# Nanobody design against a Mesorhizobium AraC family regulator

The target is an AraC family transcriptional regulator from an unclassified Mesorhizobium, possibly a single domain of it. Its site consists of strands and adjoining loops. All structures and binding effects here are model predictions, and experiments might disagree with them.

Target: MAKLNIILGIAETQSKEAGMKPVMSDSFVAVETLVVTQVTQKSAVMCEETDQVWMLTALGGDVWVQFGGDPNAVVGDCLPLIAGVPYTFSASPGFTLAVISE

Starting nanobody: QVQLVESGGGLVQAGGSLRLSCAASGSISRILFNGWYRQAPGKQRELVAAIPENGPTIYADSVKGRFTISRDNAKNTVYLQMNSLKPGDTAVYYCNLILIDGEEQYSYWGQGTQVTVSS

This is the structural model for those sequences.
């Protein structure tokens, strides 16, 4: 059974010497784990601020993700996440996510 | 909107190499995901390789160590270097680009380019 672990976090400023991308603060805004089915599941977690970041990890199976204000996920036609791999994405205020599996 | 044009496909002997290109044109702002899928006759379309916005490059297990994906941001072009090709790599290869414009997530597909690997 596939699951999606959702962490909404806060981007922090990186060292100016490196010009590196921001990292996520270890003080998370929200954590949610969804059981992913063949019917779209929507997150309760919503991005509220421009400095927020999604960290998403699929567990037990690959999943398909759609971000948006009222998202709907479609197998084969949105963002694929490979099980066991953490992915991060800048979050947009007002966005939630939807997730579905094959 | 956005158009994707694939090129670089063709017929090649097993053990050979090909380099696919996918040039994107139009209004391209924030790329969430850019990559390659393939579909062999009678099979489902499968992810081959992709570059997500943040995170490790994705490769299907069947192509790891043989294929390399890369992206030229100045040209809005994603490439797939395919080495040590096998007959099982024969398929139509499709470019996929996923954008987010602050309001919605959009998925774009190319028309596909045929890769045929003869034994």
């Amino acid at each position: 059974m596939a699951k999606l672990n959702i962490i909404l976090g806060i981007a922090e400023t990186q060292s100016k010497e490196a010009g590196m991308k921001p990292v996520m603060s270890d003080s998370f805004v929200a954590v949610e784990t969804l059981v992913v089915t063949q019917v779209t599941q929507k997150s309760a977690v919503m991005c509220e601020e421009t400095d927020q970041v999604w960290m998403l990890t699929a567990l037990g199976g690959d999943v398909w993700v759609q971000f948006g204000g009222d998202p709907n996920a479609v197998v084969g036609d949105c963002l694929p996440l490979i099980a066991g791999v953490p992915y991060t994405f800048s979050a947009s205020p007002g966005f939630t996510l939807a997730v579905i599996s094959e | 909107q956005v158009q994707l044009v694939e090129s670089g496909g063709g017929l090649v002997q097993a053990g050979g190499s090909l380099r696919l290109s996918c040039a994107a044109s139009g209004s391209i702002s924030r790329i969430l995901f850019n990559g390659w899928y393939r579909q062999a006759p009678g099979k489902q379309r499968e992810l081959v390789a992709a570059i997500p916005e943040n995170g490790p490059t994705i490769y299907a297990d069947s192509v790891k160590g043989r294929f390399t994906i890369s992206r030229d941001n100045a040209k809005n072009t994603v490439y797939l270097q395919m080495n040590s090709l096998k007959p099982g790599d024969t398929a139509v290869y499709y470019c996929n680009l996923i954008l987010i414009d602050g309001e919605e997530q959009y998925s774009y597909w190319g028309q596909g380019t045929q890769v045929t690997v003869s034994s």

Numbering is sequential along each chain. "Position" always refers to the nanobody, and the incumbent is the best design so far.

## 1. Positions 33, 52 and 56

The swaps are F to M at position 33 (CDR1), P to Y at 52 and P to L at 56 (both CDR2). The old residues touch target L79/P80, Y87 and V85, respectively. The result is a large predicted gain, and this variant becomes the incumbent.

Binder M33 keeps its contacts and L56 meets target Y87. Binder Y52 spans target L79, Y87 and F89 and hydrogen-bonds to the P80 backbone. Fuller coverage of this hydrophobic patch probably helps, though no swap is isolated.

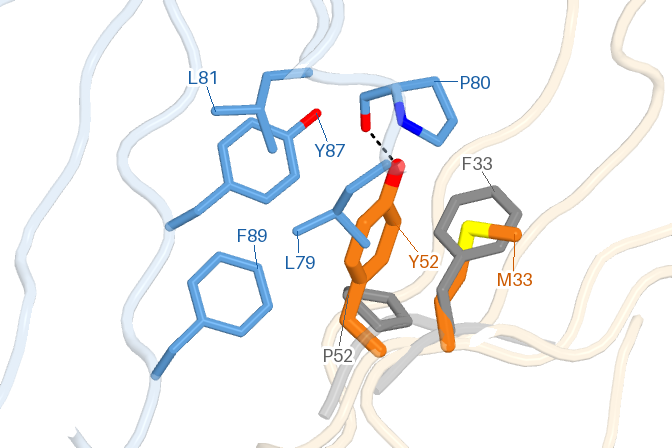
Binder P52Y and F33M by target L79, P80, Y87 and F89, with old side chains gray, new ones orange and target residues blue. In every panel, a dashed line is a polar contact in that particular model; the text goes by what most predictions agree on, which may be fewer bonds.

## 2. Positions 54, 58 and 107

This variant takes N to Y at position 54, I to R at 58 (CDR2) and S to P at 107 (CDR3). Binder N54 grazes target T88, I58 rests against I82, V85 and Y87, and S107 hydrogen-bonds to D77. It is predicted to bind far worse.

No reliable pose emerges. Arginine may suit the hydrophobic patch poorly, and proline cannot donate a hydrogen bond.

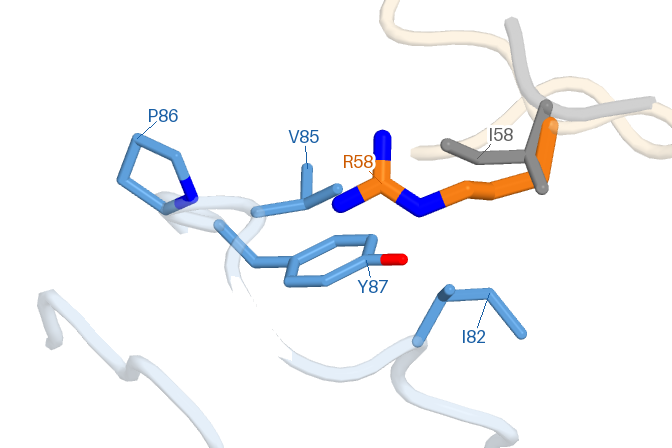
I58R overlaid on the incumbent's pose, near target I82, V85 and Y87.

## 3. Positions 32, 52, 58 and 107

The swaps are L to Y at position 32 (CDR1), Y to H at 52, I to K at 58 and S to P at 107. Binder L32 touches target F67 and L79; the others meet the hydrophobic patch and D77. The calculation strongly disfavors the set.

The nanobody docks differently: Y32 and H52 move to target V85, K58 pairs with D62, and P107 meets L79 and F89. The original fit apparently cannot accommodate this combination.

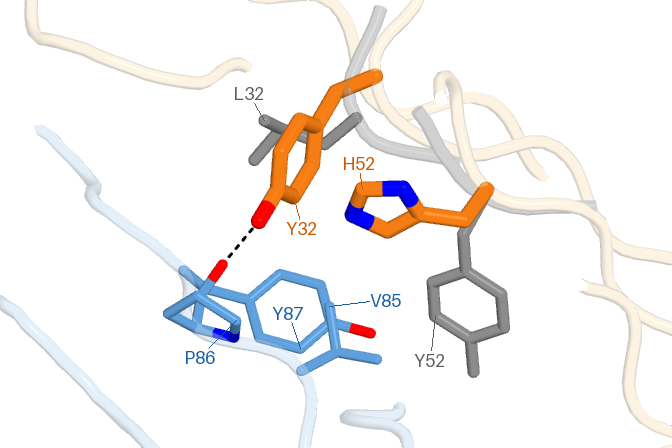
L32Y and Y52H near target V85, P86 and Y87, with the old binder overlaid on the new pose.

## 4. Positions 30, 32, 54 and 107

Here R goes to S at position 30 (CDR1), L to A at 32, N to T at 54 and S to R at 107. Binder R30 hydrogen-bonds to target S90 and S92; the others touch F67/L79, T88 and D77. A large predicted loss follows.

Binder R107 gains a salt bridge to target D77 and T54 meets T88, but S30 loses contact and A32 trades F67 for F89. Shortening the CDR1 side chains may outweigh the new charge pair.

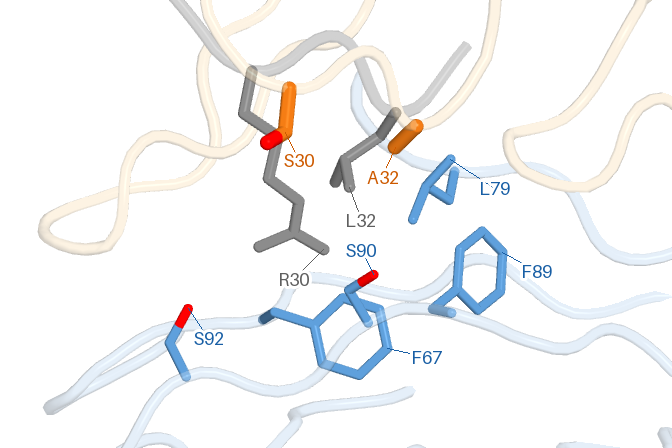
L32A and R30S beside target F67, L79, S90 and S92.

## 5. Positions 52, 54, 56 and 58

CDR2 receives Y to N at position 52, N to S at 54, L to W at 56 and I to L at 58. The old residues cover the patch around target Y87. Affinity is expected to drop sharply.

The model cannot place this variant reliably. Losing the ring at 52 is one plausible cause.

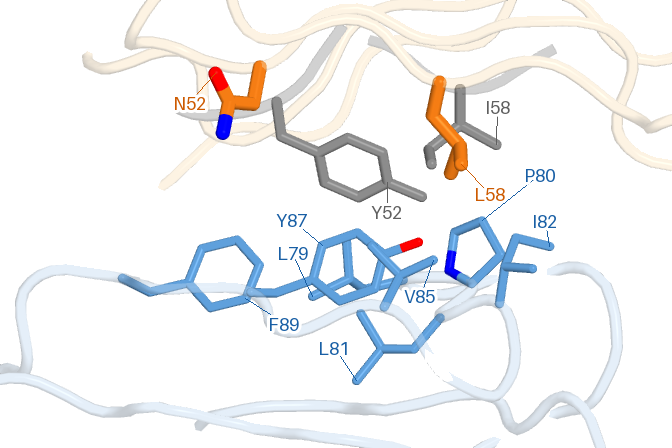
I58L and Y52N near target L79, I82, Y87 and F89.

## 6. Positions 52, 56, 58 and 103

The swaps are Y to Q at position 52, L to I at 56, I to T at 58 and E to T at 103 (CDR3). The CDR2 residues share target Y87, while binder E103 skims G68, G69 and F95. The variant is strongly disfavored by the calculation.

Binder Q52 retains target Y87 and bonds to the T88 backbone, I56 disengages, T58 keeps only I82, and T103 stays peripheral. Thinner hydrophobic coverage is the likely cost.

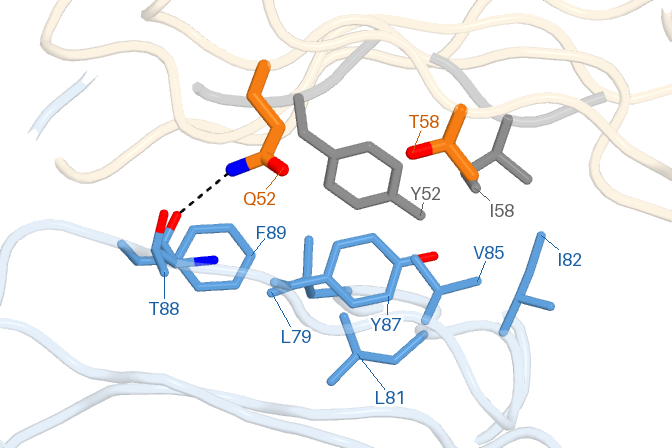
Y52Q and I58T beside target I82, Y87 and T88.

## 7. Positions 52, 56 and 100

This variant has Y to K at position 52, L to T at 56 and I to V at 100 (CDR3). Binder Y52 and L56 flank target Y87, and I100 touches F95. Predicted binding is much worse.

The pose is uncertain. Charged and polar groups probably match the Y87 patch poorly.

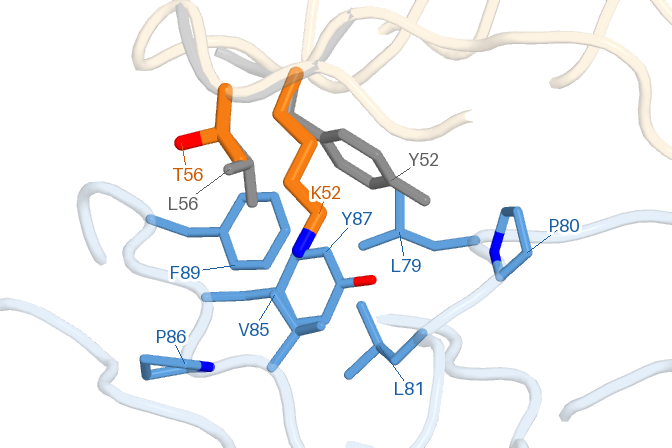
Y52K and L56T overlaid on the incumbent's pose, near target L79, Y87 and F89.

## 8. Positions 30, 102 and 107

The swaps are R to Y at position 30, G to R at 102 (CDR3) and S to D at 107. The old residues bond to target S90/S92, brush F95 and bond to D77, respectively. They are expected to reduce affinity.

Binder Y30 still bonds to target S90, and R102 remains marginal. Binder D107 puts negative charge beside target D77, which also loses its bond to framework W109. Repulsion is a likely contributor.

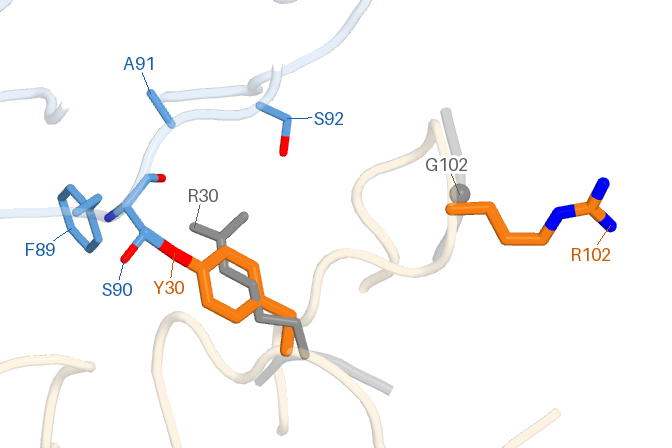
R30Y and G102R, with target F89, S90 and S92.

## 9. Positions 30, 52 and 102

Here R goes to H at position 30, Y to R at 52 and G to L at 102. The originals meet target S90/S92, the L79 patch and, faintly, F95. The predicted loss is large.

Binder H30 touches target S90 without hydrogen bonding, and L102 has no stable partner. Binder R52 keeps target Y87 and bonds to the P86 backbone but leaves L79 and F89, suggesting that arginine poorly replaces the ring.

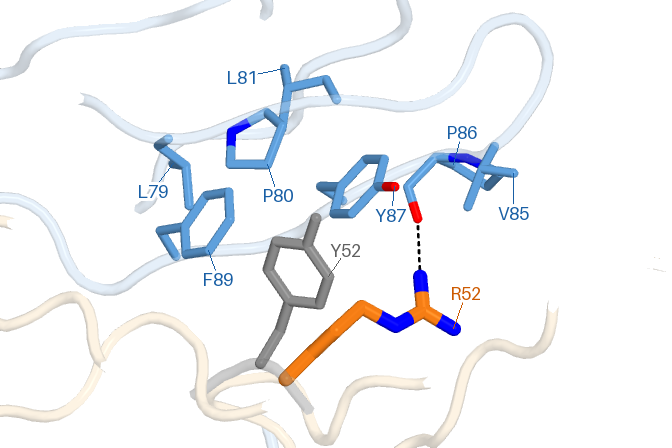
Y52R near target L79, P86, Y87 and F89.

## 10. Positions 52, 100, 103 and 107

The swaps are Y to F at position 52, I to D at 100, E to A at 103 and S to L at 107. Binder Y52 bonds to target P80, I100 and more weakly E103 meet F95, and S107 bonds to D77. This variant is predicted to bind far worse.

No dependable pose is found. Charge against target F95 and a nonpolar group against D77 are plausible mismatches; the effect of binder F52 cannot be separated.

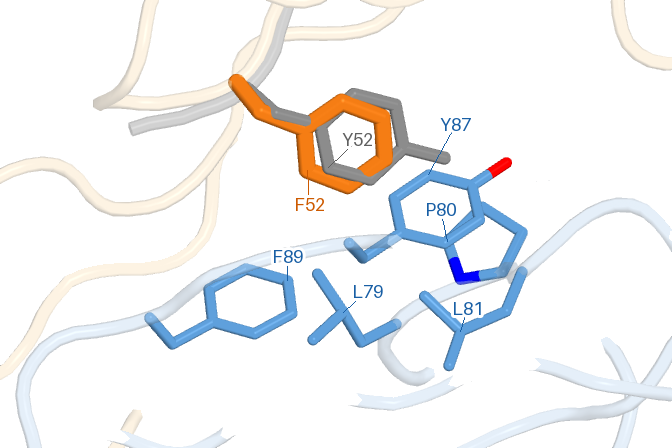
Y52F overlaid on the incumbent's pose, near target P80, Y87 and F89.

## 11. Positions 54, 102 and 104

This variant takes N to R at position 54, G to R at 102 and E to V at 104 (CDR3). Binder N54 grazes target T88, and the others graze F95. Predicted affinity is essentially unchanged, so the incumbent stays.

Binder R54 rests on target T88, while R102 and V104 make no lasting contact. These edge positions appear tolerant.

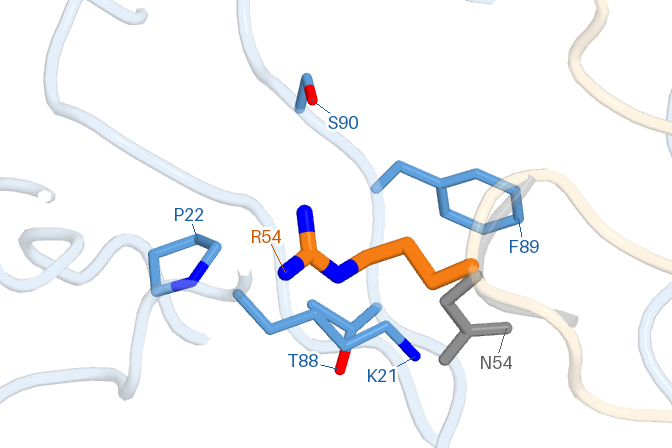
N54R near target K21, P22 and T88.

## 12. Positions 32, 52, 102 and 105

The swaps are L to Y at position 32, Y to E at 52, G to F at 102 and Q to V at 105 (CDR3). The first three touch target F67/L79, the Y87 patch and, lightly, F95; binder Q105 hydrogen-bonds to V65, Q66 and F67. The calculation heavily disfavors them.

The docking is unresolved. Valine lacks glutamine's hydrogen-bonding amide, and glutamate probably suits the hydrophobic patch poorly.

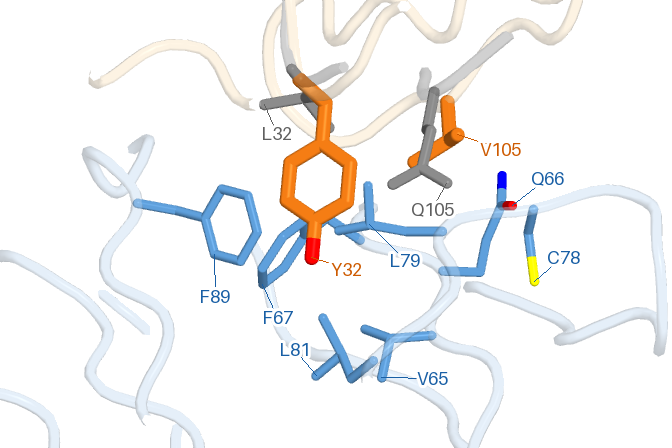
Q105V and L32Y overlaid on the incumbent's pose, near target V65, Q66, F67 and L79.

## 13. Positions 34, 54, 99 and 103

Here N goes to L at position 34 (CDR1), N to G at 54, L to Q at 99 (CDR3) and E to D at 103. Binder N34 and L99 have no steady target partner; N54 skims target T88, and E103 skims G68, G69 and F95. The swaps are expected to enhance affinity, and all carry forward in the new incumbent.

Only binder D103 reaches the target, still faintly. Contacts do not explain the gain; altered loop conformation is one possibility.

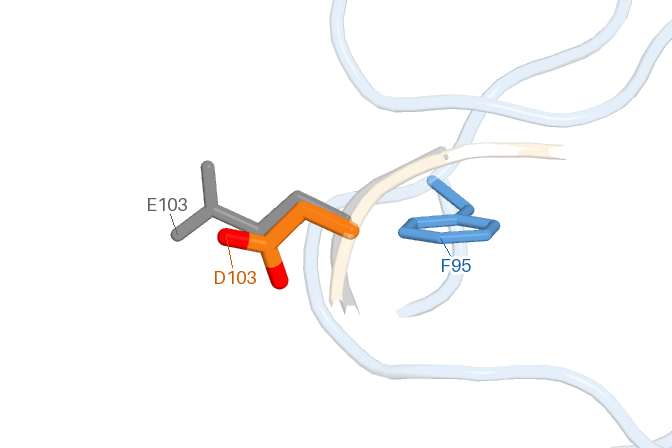
E103D beside target F95.

## 14. Positions 30, 53, 98 and 100

The swaps are R to K at position 30, E to A at 53 (CDR2), I to L at 98 (CDR3) and I to S at 100. Binder R30 and E53 bond to the target S90 backbone, I98 touches C78 and L79, and I100 touches F95. A steep predicted loss results.

Binder K30 and L98 keep their partners, but A53 loses its bond and S100 scarcely reaches target F95. Those losses are the likelier causes.

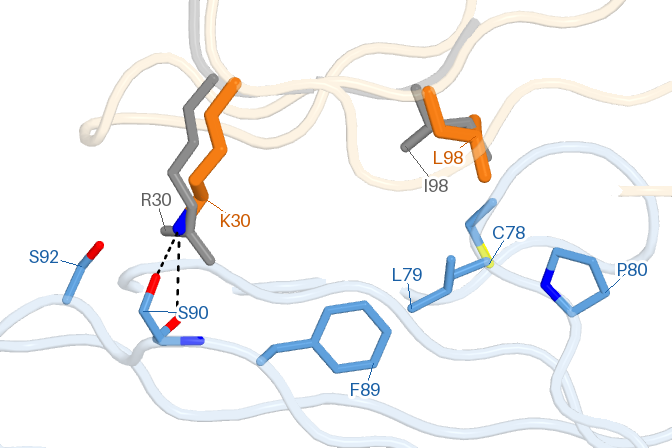
I98L and R30K beside target C78, L79 and S90.

## 15. Positions 56, 58, 100 and 107

This variant has L to I at position 56, I to V at 58, I to R at 100 and S to G at 107. The originals meet target Y87, I82/V85/Y87, F95 and D77, respectively. It is expected to reduce affinity greatly.

Binder V58 keeps its partners, and R100 retains target F95 while bonding to S92. However, binder I56 loosens and G107 releases target D77, which may explain the decline.

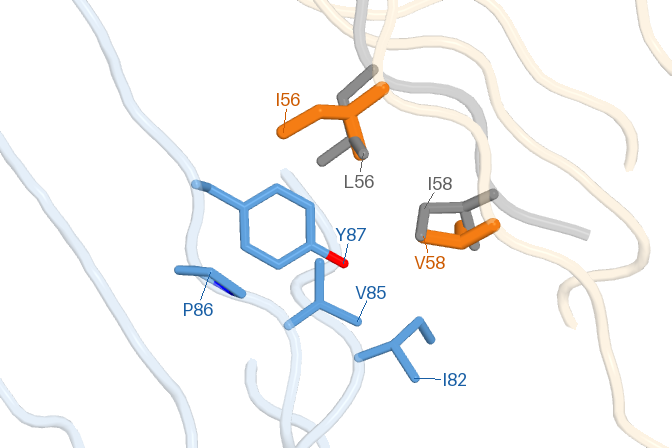
I58V and L56I beside target I82, V85 and Y87.

## 16. Positions 30, 32 and 105

The swaps are R to N at position 30, L to F at 32 and Q to N at 105. The old residues engage target S90, F67/L79 and the V65–F67 strand. The variant is predicted to bind much worse.

Its placement is uncertain. The shorter asparagines may miss their backbone partners, and phenylalanine may crowd the interface.

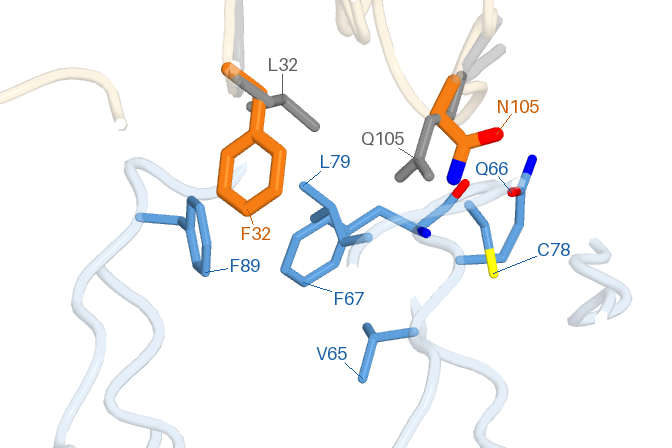
Q105N and L32F overlaid on the incumbent's pose, near target V65, Q66, F67 and L79.

## 17. Positions 52, 98, 103 and 104

Here Y goes to M at position 52, I to P at 98, D to N at 103 and E to Q at 104. Binder Y52 and I98 share target L79, while the acidic pair brushes F95. The predicted loss is large.

No trustworthy pose results. Methionine removes the ring, and proline may distort the base of CDR3.

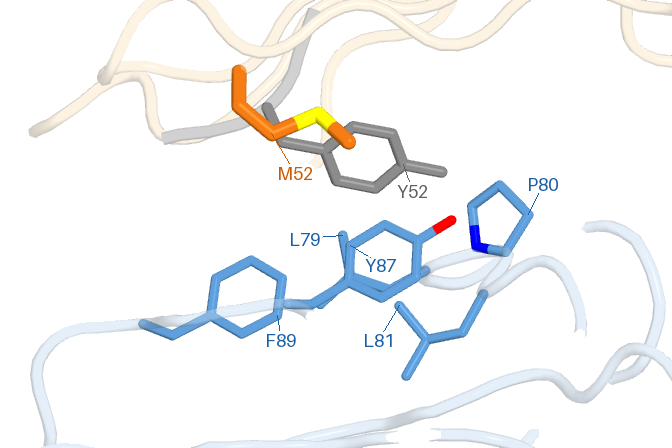
Y52M overlaid on the incumbent's pose, near target L79, Y87 and F89.

## 18. Positions 33, 52 and 104

The swaps are M to F at position 33, Y to F at 52 and E to K at 104. Binder M33 touches target L79 and P80, Y52 covers the Y87 patch and bonds to P80, and E104 grazes F95. The calculation finds little difference, and the incumbent stays.

Binder F33 and K104 keep the same partners. Binder F52 contacts target P80, L81, Y87 and F89 without the hydrogen bond, suggesting that the ring matters more than its hydroxyl.

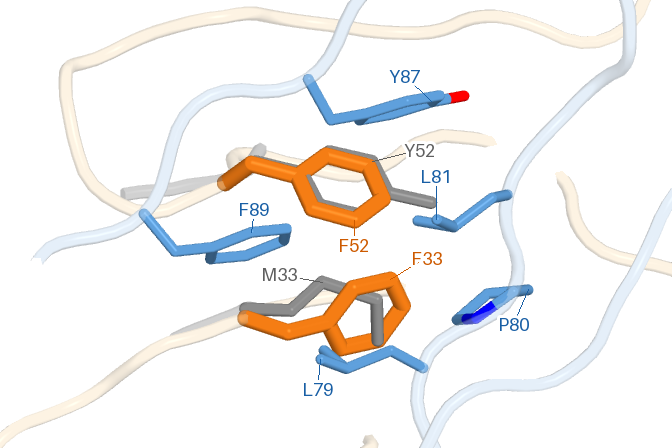
Y52F and M33F beside target L79, P80, Y87 and F89.

## The resulting design

The best design is variant 13, which also carries the swaps of variant 1. It is predicted to bind far better than the starting nanobody, with a confidently modelled interface.

Final nanobody: QVQLVESGGGLVQAGGSLRLSCAASGSISRILMLGWYRQAPGKQRELVAAIYEGGLTIYADSVKGRFTISRDNAKNTVYLQMNSLKPGDTAVYYCNLIQIDGDEQYSYWGQGTQVTVSS

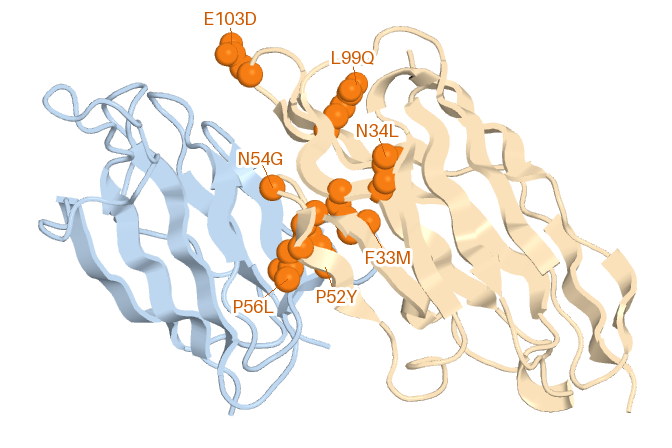
The final complex, target pale blue and binder pale orange, with side chains that differ from the start as orange spheres.

## What the target wants

Because swaps come in groups, individual preferences are inferred. The predictions favor hydrophobic coverage of target L79, P80, I82, V85, Y87 and F89: Y or F at position 52, M or F at 33, and L32, L56 and I58 alongside. Binder I98 and I100 extend this coverage to target C78 and F95.

Around that core, they favor hydrogen bonds from binder R30 and E53 to target S90, from Q105 to the V65–F67 strand, and from S107 and W109 to D77. Positions 54 and 102–104 appear more permissive.

The predictions argue against replacing the six-membered ring at 52, putting polar groups at 58, shortening side chains at 30 or 105, and placing an acid beside target D77.